Side-chain changes in a minibinder against translation initiation factor IF-3

The binder covered a surface made largely of beta strands, with neighboring loops and helices, where exposed hydrophobic side chains lay among many lysines and arginines. This surface belonged to translation initiation factor IF-3 from an unclassified Candidatus Gracilibacteria, and the binder was a 64-residue protein with three helices. All structures and all gains or losses in binding described here were computed, and none was checked by experiment.

Target sequence, possibly only part of the protein: MILKEKKKLLNDEIRATKVQLISEDGENLGNMSLDEARSKANSLGLDMMEIGRKDDLSIVKLLDYGKFLYKQKKQDQKNKQKGKAPDLKTIRITFKIGEHDLEIRKNQAEKFAKGGHPLKITLMLRGRENQYENIAKEKMDSFITRIEEFYKLDGAVKKTGNTFTAMLKPNK

Starting binder sequence: HYSADELLDRADFKLFDLENKYGENDEAPKALDQFFRWIEAQEDPDEIKYYANILISILDEYLQ

Computed backbone of the complex, before any changes:
Amino acid sequence: MILKEKKKLLNDEIRATKVQLISEDGENLGNMSLDEARSKANSLGLDMMEIGRKDDLSIVKLLDYGKFLYKQKKQDQKNKQKGKAPDLKTIRITFKIGEHDLEIRKNQAEKFAKGGHPLKITLMLRGRENQYENIAKEKMDSFITRIEEFYKLDGAVKKTGNTFTAMLKPNK
Amino acid sequence: HYSADELLDRADFKLFDLENKYGENDEAPKALDQFFRWIEAQEDPDEIKYYANILISILDEYLQ
């Protein structure tokens, strides 16, 4: 929480000419003018929050800002109630990942395991890759085996939408 | 040509770093991942390069 200290620009504070609009549910609604983005936000009764900007394009998330602040407050209370635990780390692999990149990610997994961090592995399928779910599962299982010196699978590999996800705990 | 693929790979690695820094449930990593997915869906390599450079710039600001 503290590492995200900067306040984001909201609503009328946003100055870009074009907007990449992300819905409250996380769907990318595409590229549009700032006026069009404001109109869509108003029609949904939501706020616009600028995630980032480069040149004349702003990446804007639609959300209920009051709910966002409440969620932030609850997370702060949770952090105060518990001592600091090793945070969850994520390693992303892809359907087309090569051997060199697999070794890079294995080395990162080793580093995270030494820090005692629980690990989440994701493999997202894109386009025609969705036709090869069995091969994707095998790639996920193979990577889990590759890092078995450092991590053990916690539960089962799950698929949600187009993404395989595995949760792992560091070995003792 | 290879520049579009290289930019997507760079953005991907930076998204990975961002998720590790801020957590997967933070609004910024989630929104920027959706922008990345939208960029990947574009057919024109010049559009991919344009938007990937924008995404990389934003990711770099978060990762400072």

Each variant was made from, and compared with, the working design, meaning the best one up to that point.

Tryptophan in place of both Asp12 in helix 1 and Glu40 in helix 2 was computed to be strongly unfavorable. The acids had formed salt bridges with target Arg92 and Arg126, respectively. The binder now adopted a different pose, with Trp12 against target Leu88, Pro118 and Met167 and Trp40 against target Lys158. Trading two charge pairs for bulky rings probably made the original site a poor fit. The starting design was retained.

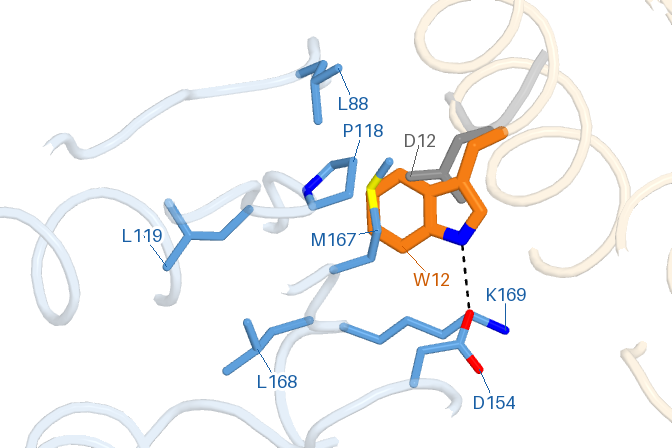
Tryptophan in place of Asp12 near target Leu88, Pro118, Asp154 and Met167, with the old binder laid onto the new pose (old side chain gray, new one orange, target residues blue). Here and below, any dashes link polar atoms that lie close in one sampled model; the description keeps to bonds found in a majority of the models.

Serine in place of both Phe16 in helix 1 and Gln34 in helix 2 was expected to enhance affinity. Phe16 had rested against target Thr90, Ile91 and Gln108, whereas Ser16 hydrogen-bonded to the Thr90 backbone and touched target Arg92. Ser34 kept the contact with target Ile22 and added a hydrogen bond to the backbone of target Gly26. Binder Leu15 also reached Arg92. Short hydroxyl side chains may have let the helices settle against exposed backbone, though neither change was tested alone. This variant became the working design.

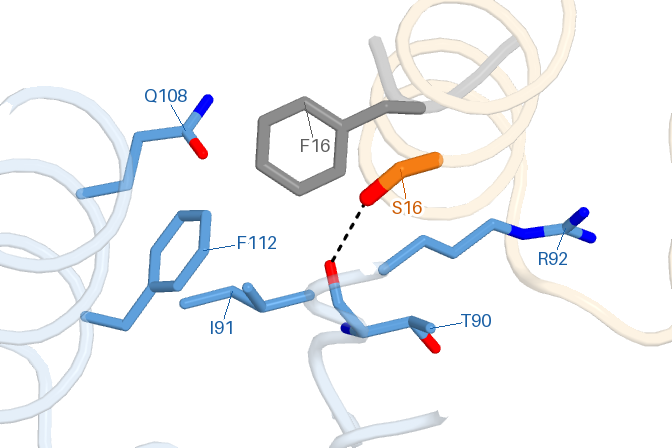
Serine in place of Phe16, beside target Thr90, Ile91, Arg92 and Gln108.

A variant with leucine in place of Glu19 in helix 1 and aspartate in place of Glu40 was expected to be a much weaker binder. Leu19 lay against target Thr90 but could not keep the glutamate's salt bridge to target Arg92. Asp40 paired with target Arg126 and gave up contact with target Met124. Binder Asp12 also stopped packing against Arg92, so disruption around that arginine may have outweighed new polar contacts along helix 1. Neither change was kept.

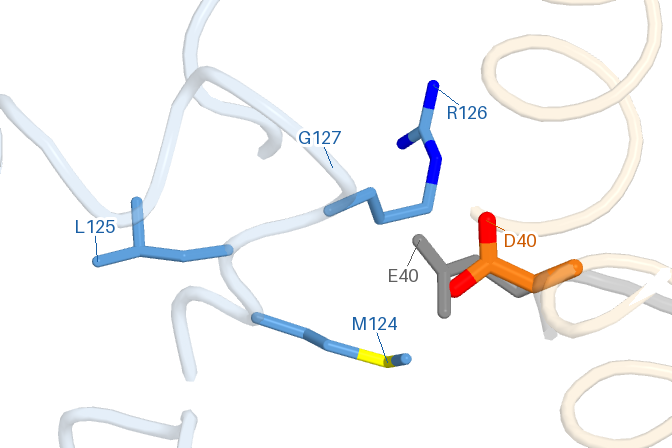
Aspartate in place of Glu40, near target Met124, Leu125 and Arg126.

Tryptophan in place of Phe35 in helix 2, with asparagine in place of Glu40, was expected to leave affinity about the same. Trp35 preserved the contacts with target Gln20 and Ile59, hydrogen-bonded to Gln20 and reached target Leu57. Asn40 stayed against target Met124 and Arg126 and hydrogen-bonded to the latter. The added bonds may only have repaid the cost of taking polar groups out of water. The working design stayed as it was.

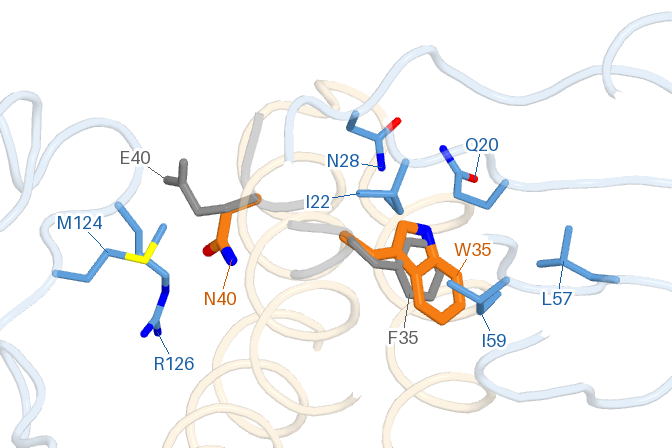
Tryptophan in place of Phe35 and asparagine in place of Glu40, with target Gln20, Leu57, Ile59, Met124 and Arg126.

Aspartate in place of Phe13 in helix 1 and tryptophan in place of Glu61 in helix 3 were together expected to hurt binding. Position 13 went from packing against target Arg105 to forming a salt bridge with it, while position 61 made the opposite trade at target Lys6. An aromatic ring offers arginine a broad surface, and the new charge pair plausibly failed to replace both that surface and the lost bridge. The variant was set aside.

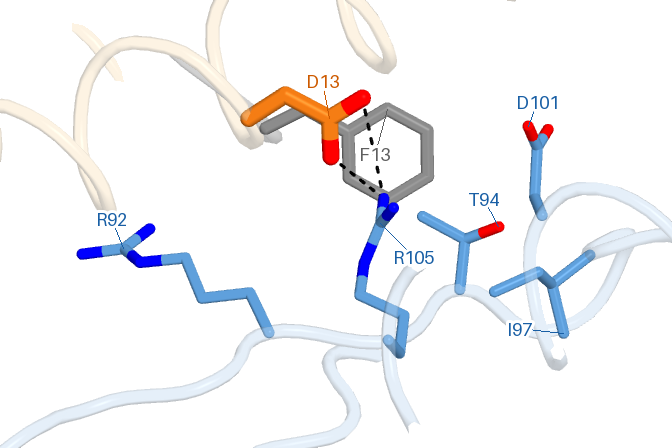
Aspartate in place of Phe13, among target Thr94, Ile97, Asp101 and Arg105.

Combining aspartate in place of Asn20 in helix 1 with phenylalanine in place of Ile54 in helix 3 was computed to be highly unfavorable. Asn20 had made backbone hydrogen bonds with target Lys89 and Thr90 and touched target Phe112, and Ile54 had lain against target Lys54 and Leu57. The variant could not be placed reliably on the target, so no new contacts explained the result. It was dropped.

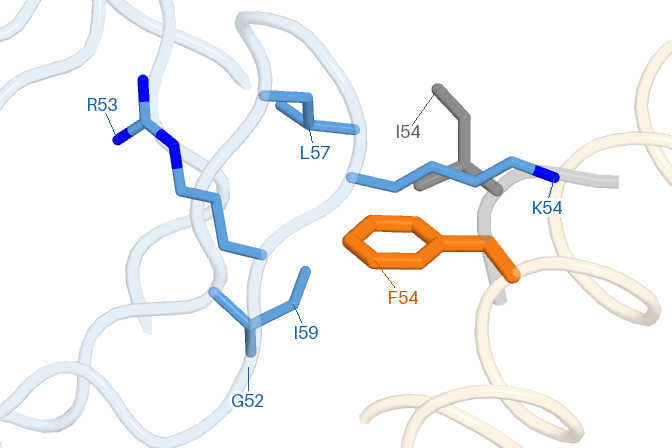
Phenylalanine in place of Ile54, near target Lys54, Leu57 and Ile59.

Leucine in place of Asn20, with tryptophan in place of Tyr62 in helix 3, was expected to reduce affinity sharply. Leu20 touched target Gln108 and Phe112 but made neither of the asparagine's hydrogen bonds, and binder Ser16 lost its bond to target Thr90. Trp62 held on to target Ile51 but lacked the tyrosine's hydrogen bond to target Lys8. Hydrophobic contact seemed a poor substitute for these directional bonds, and neither change went forward.

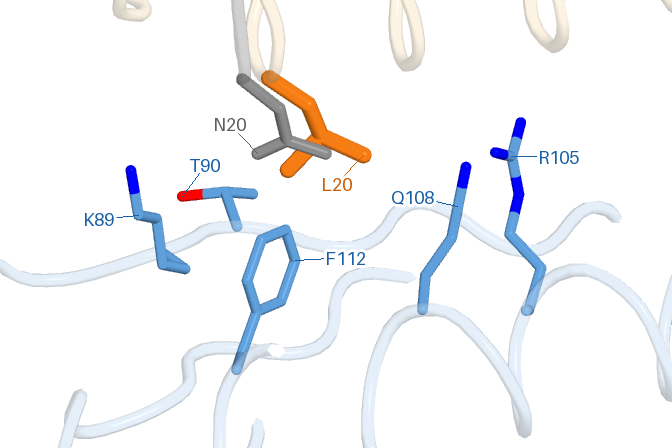
Leucine in place of Asn20, beside target Lys89, Thr90, Gln108 and Phe112.

With isoleucine in place of Leu8 in helix 1 and phenylalanine in place of Ser16, the design was expected to be a weaker binder. Ile8 touched target Arg126 as leucine had. Phe16 lay on target Thr90 and Arg92 without the serine's backbone hydrogen bond, and binder Leu15 lost contact with Arg92. This suggested that Ser16 had contributed to the earlier gain, although isoleucine's lower preference for helices could also have mattered. Leu8 and Ser16 were retained.

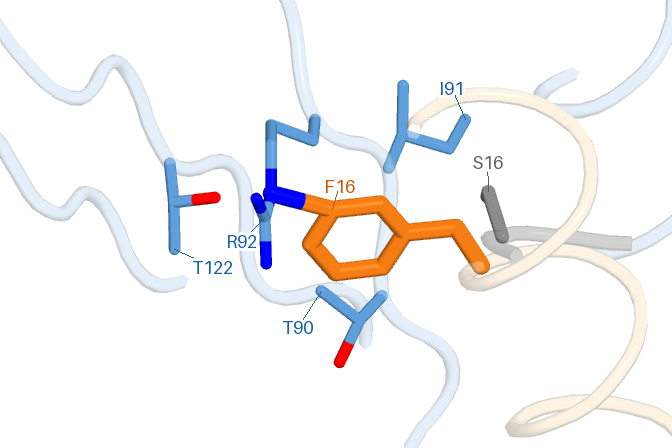
Phenylalanine in place of Ser16, next to target Thr90, Ile91 and Arg92.

Glutamate in place of both Asp12 and Asp33, the latter in helix 2, was expected to hurt considerably. Both longer acids kept their salt bridges to target Arg92, and Glu12 still paired with target Arg126. However, position 12 lost contact with target Thr94, as did binder Leu15 with Arg92 and binder Glu27 with target Met49. The extra length may have shifted the helices, but polar contacts also formed elsewhere, leaving the size of the penalty unexplained. Both aspartates stayed.

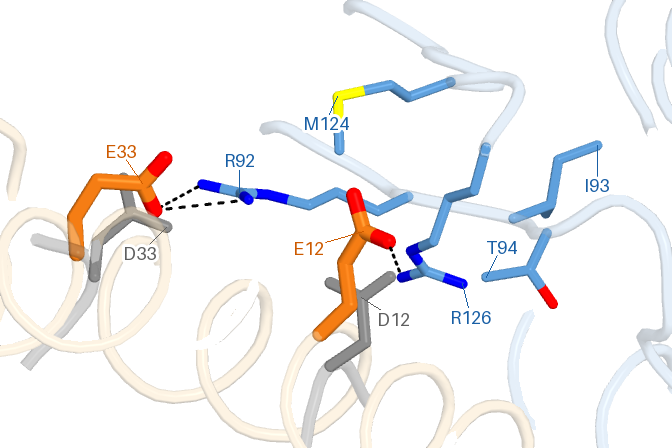
Glutamate in place of Asp12 and Asp33, with target Arg92, Thr94 and Arg126.

Asparagine in place of Ser16 and glutamate in place of its neighbor Asp17 were computed to be roughly neutral as a pair. Asn16 hydrogen-bonded to the target backbone at Arg92 as well as Thr90. Glu17 lost the aspartate's bond to target Gln108 and found no lasting partner, and binder Asp12 lost its bridge to target Arg126. Gains and losses may have canceled, and the working design was unchanged.

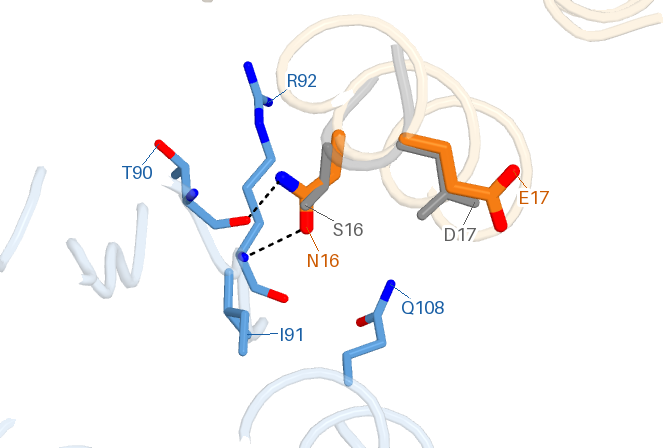
Asparagine in place of Ser16 and glutamate in place of Asp17, near target Thr90, Arg92 and Gln108.

A variant carrying isoleucine in place of Leu8 and threonine in place of Asn20 was expected to be a far weaker binder. It gave no trustworthy pose, so the fate of the old contacts, Leu8 with target Arg126 and Asn20 with target Lys89, Thr90 and Phe112, was unknown. Ile8 had allowed a pose earlier, which cast suspicion on threonine, a shorter, branched side chain with no amide. The variant was discarded.

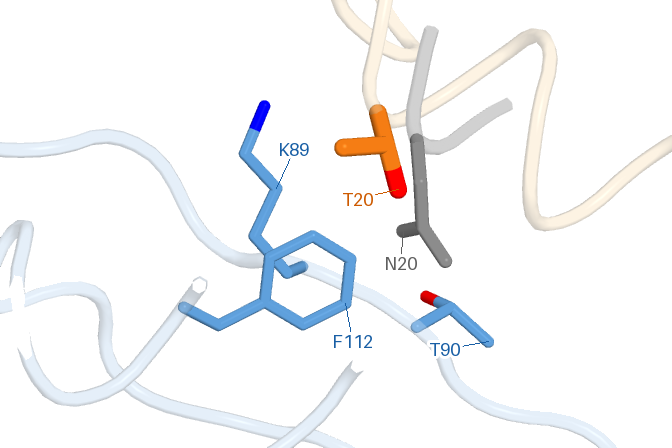
Threonine in place of Asn20, with target Lys89, Thr90 and Phe112.

Tryptophan in place of Ser16 together with valine in place of Asn20 was computed to be very unfavorable. Trp16 touched target Thr90 and Val20 touched target Phe112, but the hydrogen bonds from both positions disappeared. So did the salt bridges from binder Glu19 to target Arg92 and from binder Glu24 to target Lys120. Helix 1 appeared to have lost its polar hold on the target strand, and the changes were not adopted.

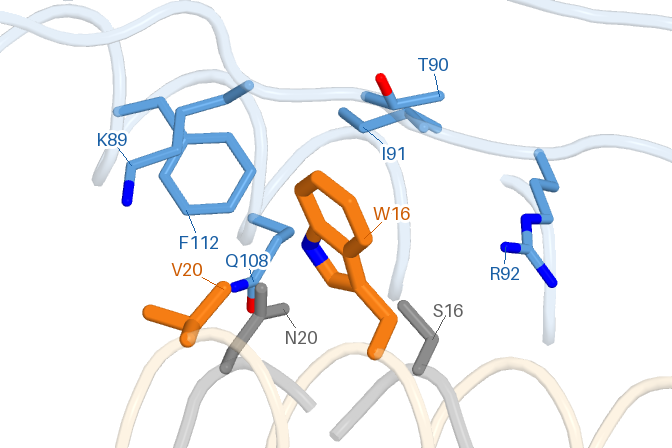
Valine in place of Asn20 and tryptophan in place of Ser16, beside target Lys89, Thr90, Arg92 and Phe112.

Putting glutamate in place of Asp12 and aspartate in place of Ser16 was expected to reduce affinity greatly. Asp16 formed salt bridges with target Arg92 and Arg105, and its backbone partner moved from target Thr90 to Arg92. Glu12 kept only its bridge to target Arg126, losing Arg92 and target Thr94. The new acid may have competed with position 12 for the same arginine. The working design stood.

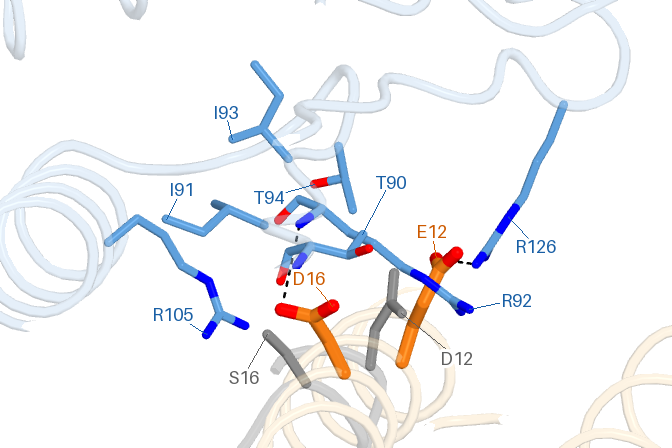
Aspartate in place of Ser16 and glutamate in place of Asp12, among target Thr90, Arg92, Arg105 and Arg126.

Aspartate in place of Ser16, paired with glutamine in place of Ser34, was expected to hurt badly. The changes removed the two hydroxyls that had bonded to the target backbone at Thr90 and Gly26. That loss was a plausible cause, but without a dependable pose it could not be traced further. Both serines were kept.

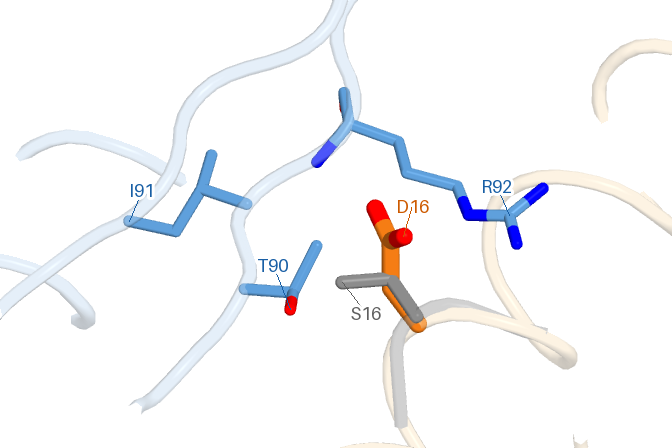
Aspartate in place of Ser16 near target Thr90, Ile91 and Arg92, with the variant laid onto the earlier design's pose.

Tyrosine in place of Glu40 and phenylalanine in place of Tyr51 in helix 3 were computed to be strongly unfavorable together. Tyr40 kept the contacts with target Met124 and Arg126 and added target Leu125, while Phe51 lay against target Leu57 just as tyrosine had. These contacts did not explain the result, and the variant was not carried forward.

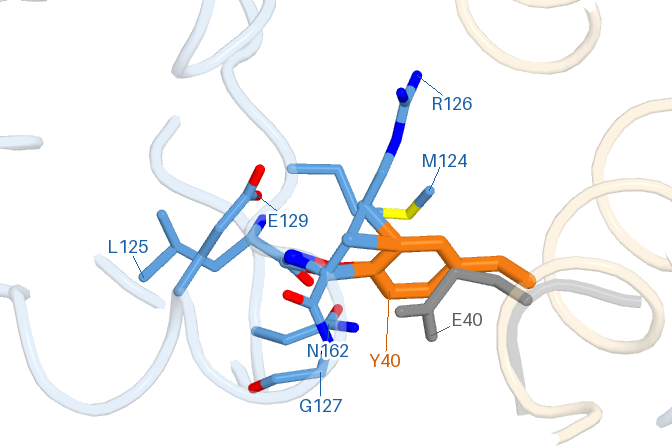
Tyrosine in place of Glu40, next to target Met124, Leu125 and Arg126.

With aspartate in place of Asn20 and glutamine in place of Ser34, the design was expected to be a much weaker binder. No reliable pose emerged to compare with the old bonds to target Lys89, Thr90 and Gly26. Aspartate resembles asparagine in shape, but its side chain cannot donate a hydrogen bond to a backbone carbonyl, which may be why both variants containing Asp20 fared poorly. Neither change was retained.

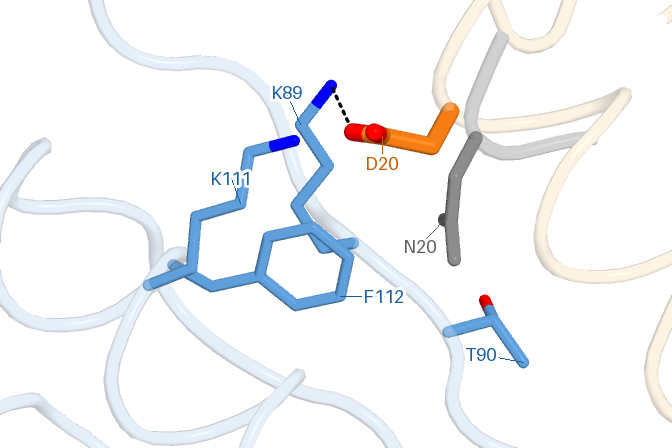
Aspartate in place of Asn20, near target Lys89, Thr90 and Phe112.

Aspartate in place of both Ser16 and Ala28, the latter in helix 2, was expected to reduce affinity. Ala28 had only grazed target Ile51, whereas Asp28 formed salt bridges with target Lys4 and Lys8. Asp16 again bonded to the target backbone at Arg92 instead of Thr90, and binder Leu15 lost Arg92. The penalty was smaller than in the other Asp16 variants, perhaps through the new bridges, though the accompanying changes differed. The working design remained.

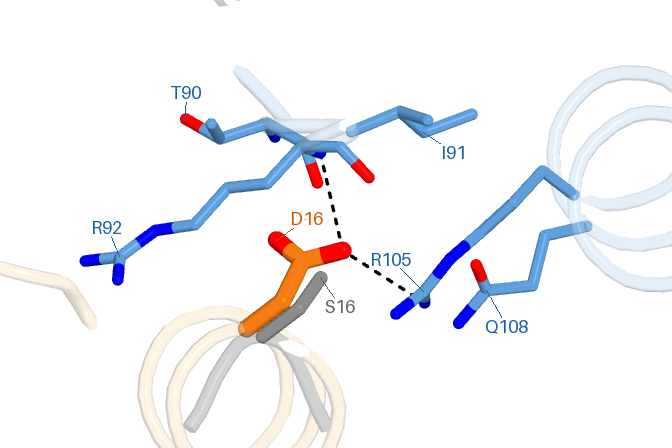
Aspartate in place of Ser16, with target Thr90, Ile91, Arg92 and Arg105.

Alanine in place of Glu40 and lysine in place of Glu43, in the loop after helix 2, were expected to enhance affinity. Ala40 only brushed target Met124 and Arg126, against which glutamate had packed, and position 43 had no lasting target contact before or after. Binder Asp5 gained a salt bridge and a backbone hydrogen bond with Arg126 as binder Asp12 lost its bridge there, and binder Glu19 gained a hydrogen bond to target Thr90. The small, helix-favoring alanine may have freed Arg126 to meet Asp5, but the two changes were not separated. This variant became the working design.

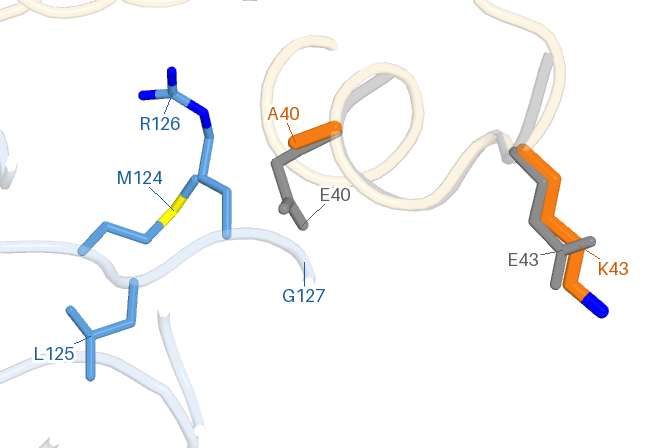
Alanine in place of Glu40 and lysine in place of Glu43, with target Met124, Leu125 and Arg126.

That design, carrying Ser16, Ser34, Ala40 and Lys43, was the best overall and was expected to be a much stronger binder than the start.

Final binder sequence: HYSADELLDRADFKLSDLENKYGENDEAPKALDSFFRWIAAQKDPDEIKYYANILISILDEYLQ

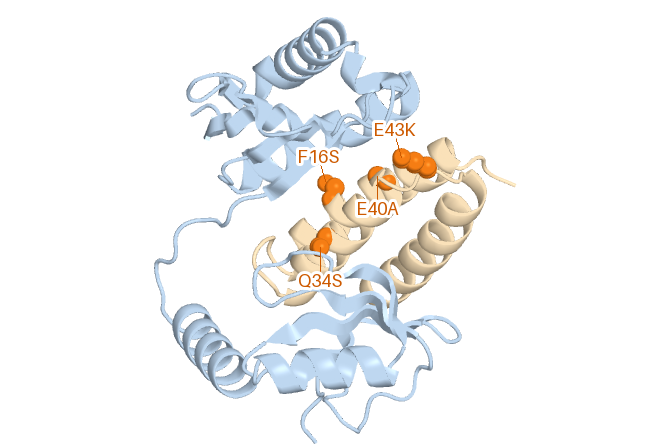
The whole final complex, with the target pale blue, the binder pale orange and the side chains that differ from the start as orange spheres.

Against this target, the predictions favored compact, neutral hydrogen-bonding side chains where helix 1 met the target strand from Lys89 to Arg92. That meant serine, or possibly asparagine, at binder position 16 and asparagine at 20. They also favored surrounding target Arg92 with binder Asp12, Glu19 and Asp33, keeping Phe13 against target Arg105, and using serine at 34 and alanine at 40, the latter tested alongside Lys43. Binder Ala31, Leu32, Phe35, Ile54, Ile58 and Tyr62 covered the hydrophobic patch of target Ile51, Leu57 and Ile59, although that face was less thoroughly probed.

The predictions disfavored variants that replaced Asn20, put aspartate or an aromatic ring at 16, lengthened Asp12, or put a large ring at 40. Because changes came in pairs, these preferences were inferred from recurring patterns. Added salt bridges or bulk did not reliably improve predicted affinity, and both favorable variants kept the hydrogen bonds to the target backbone.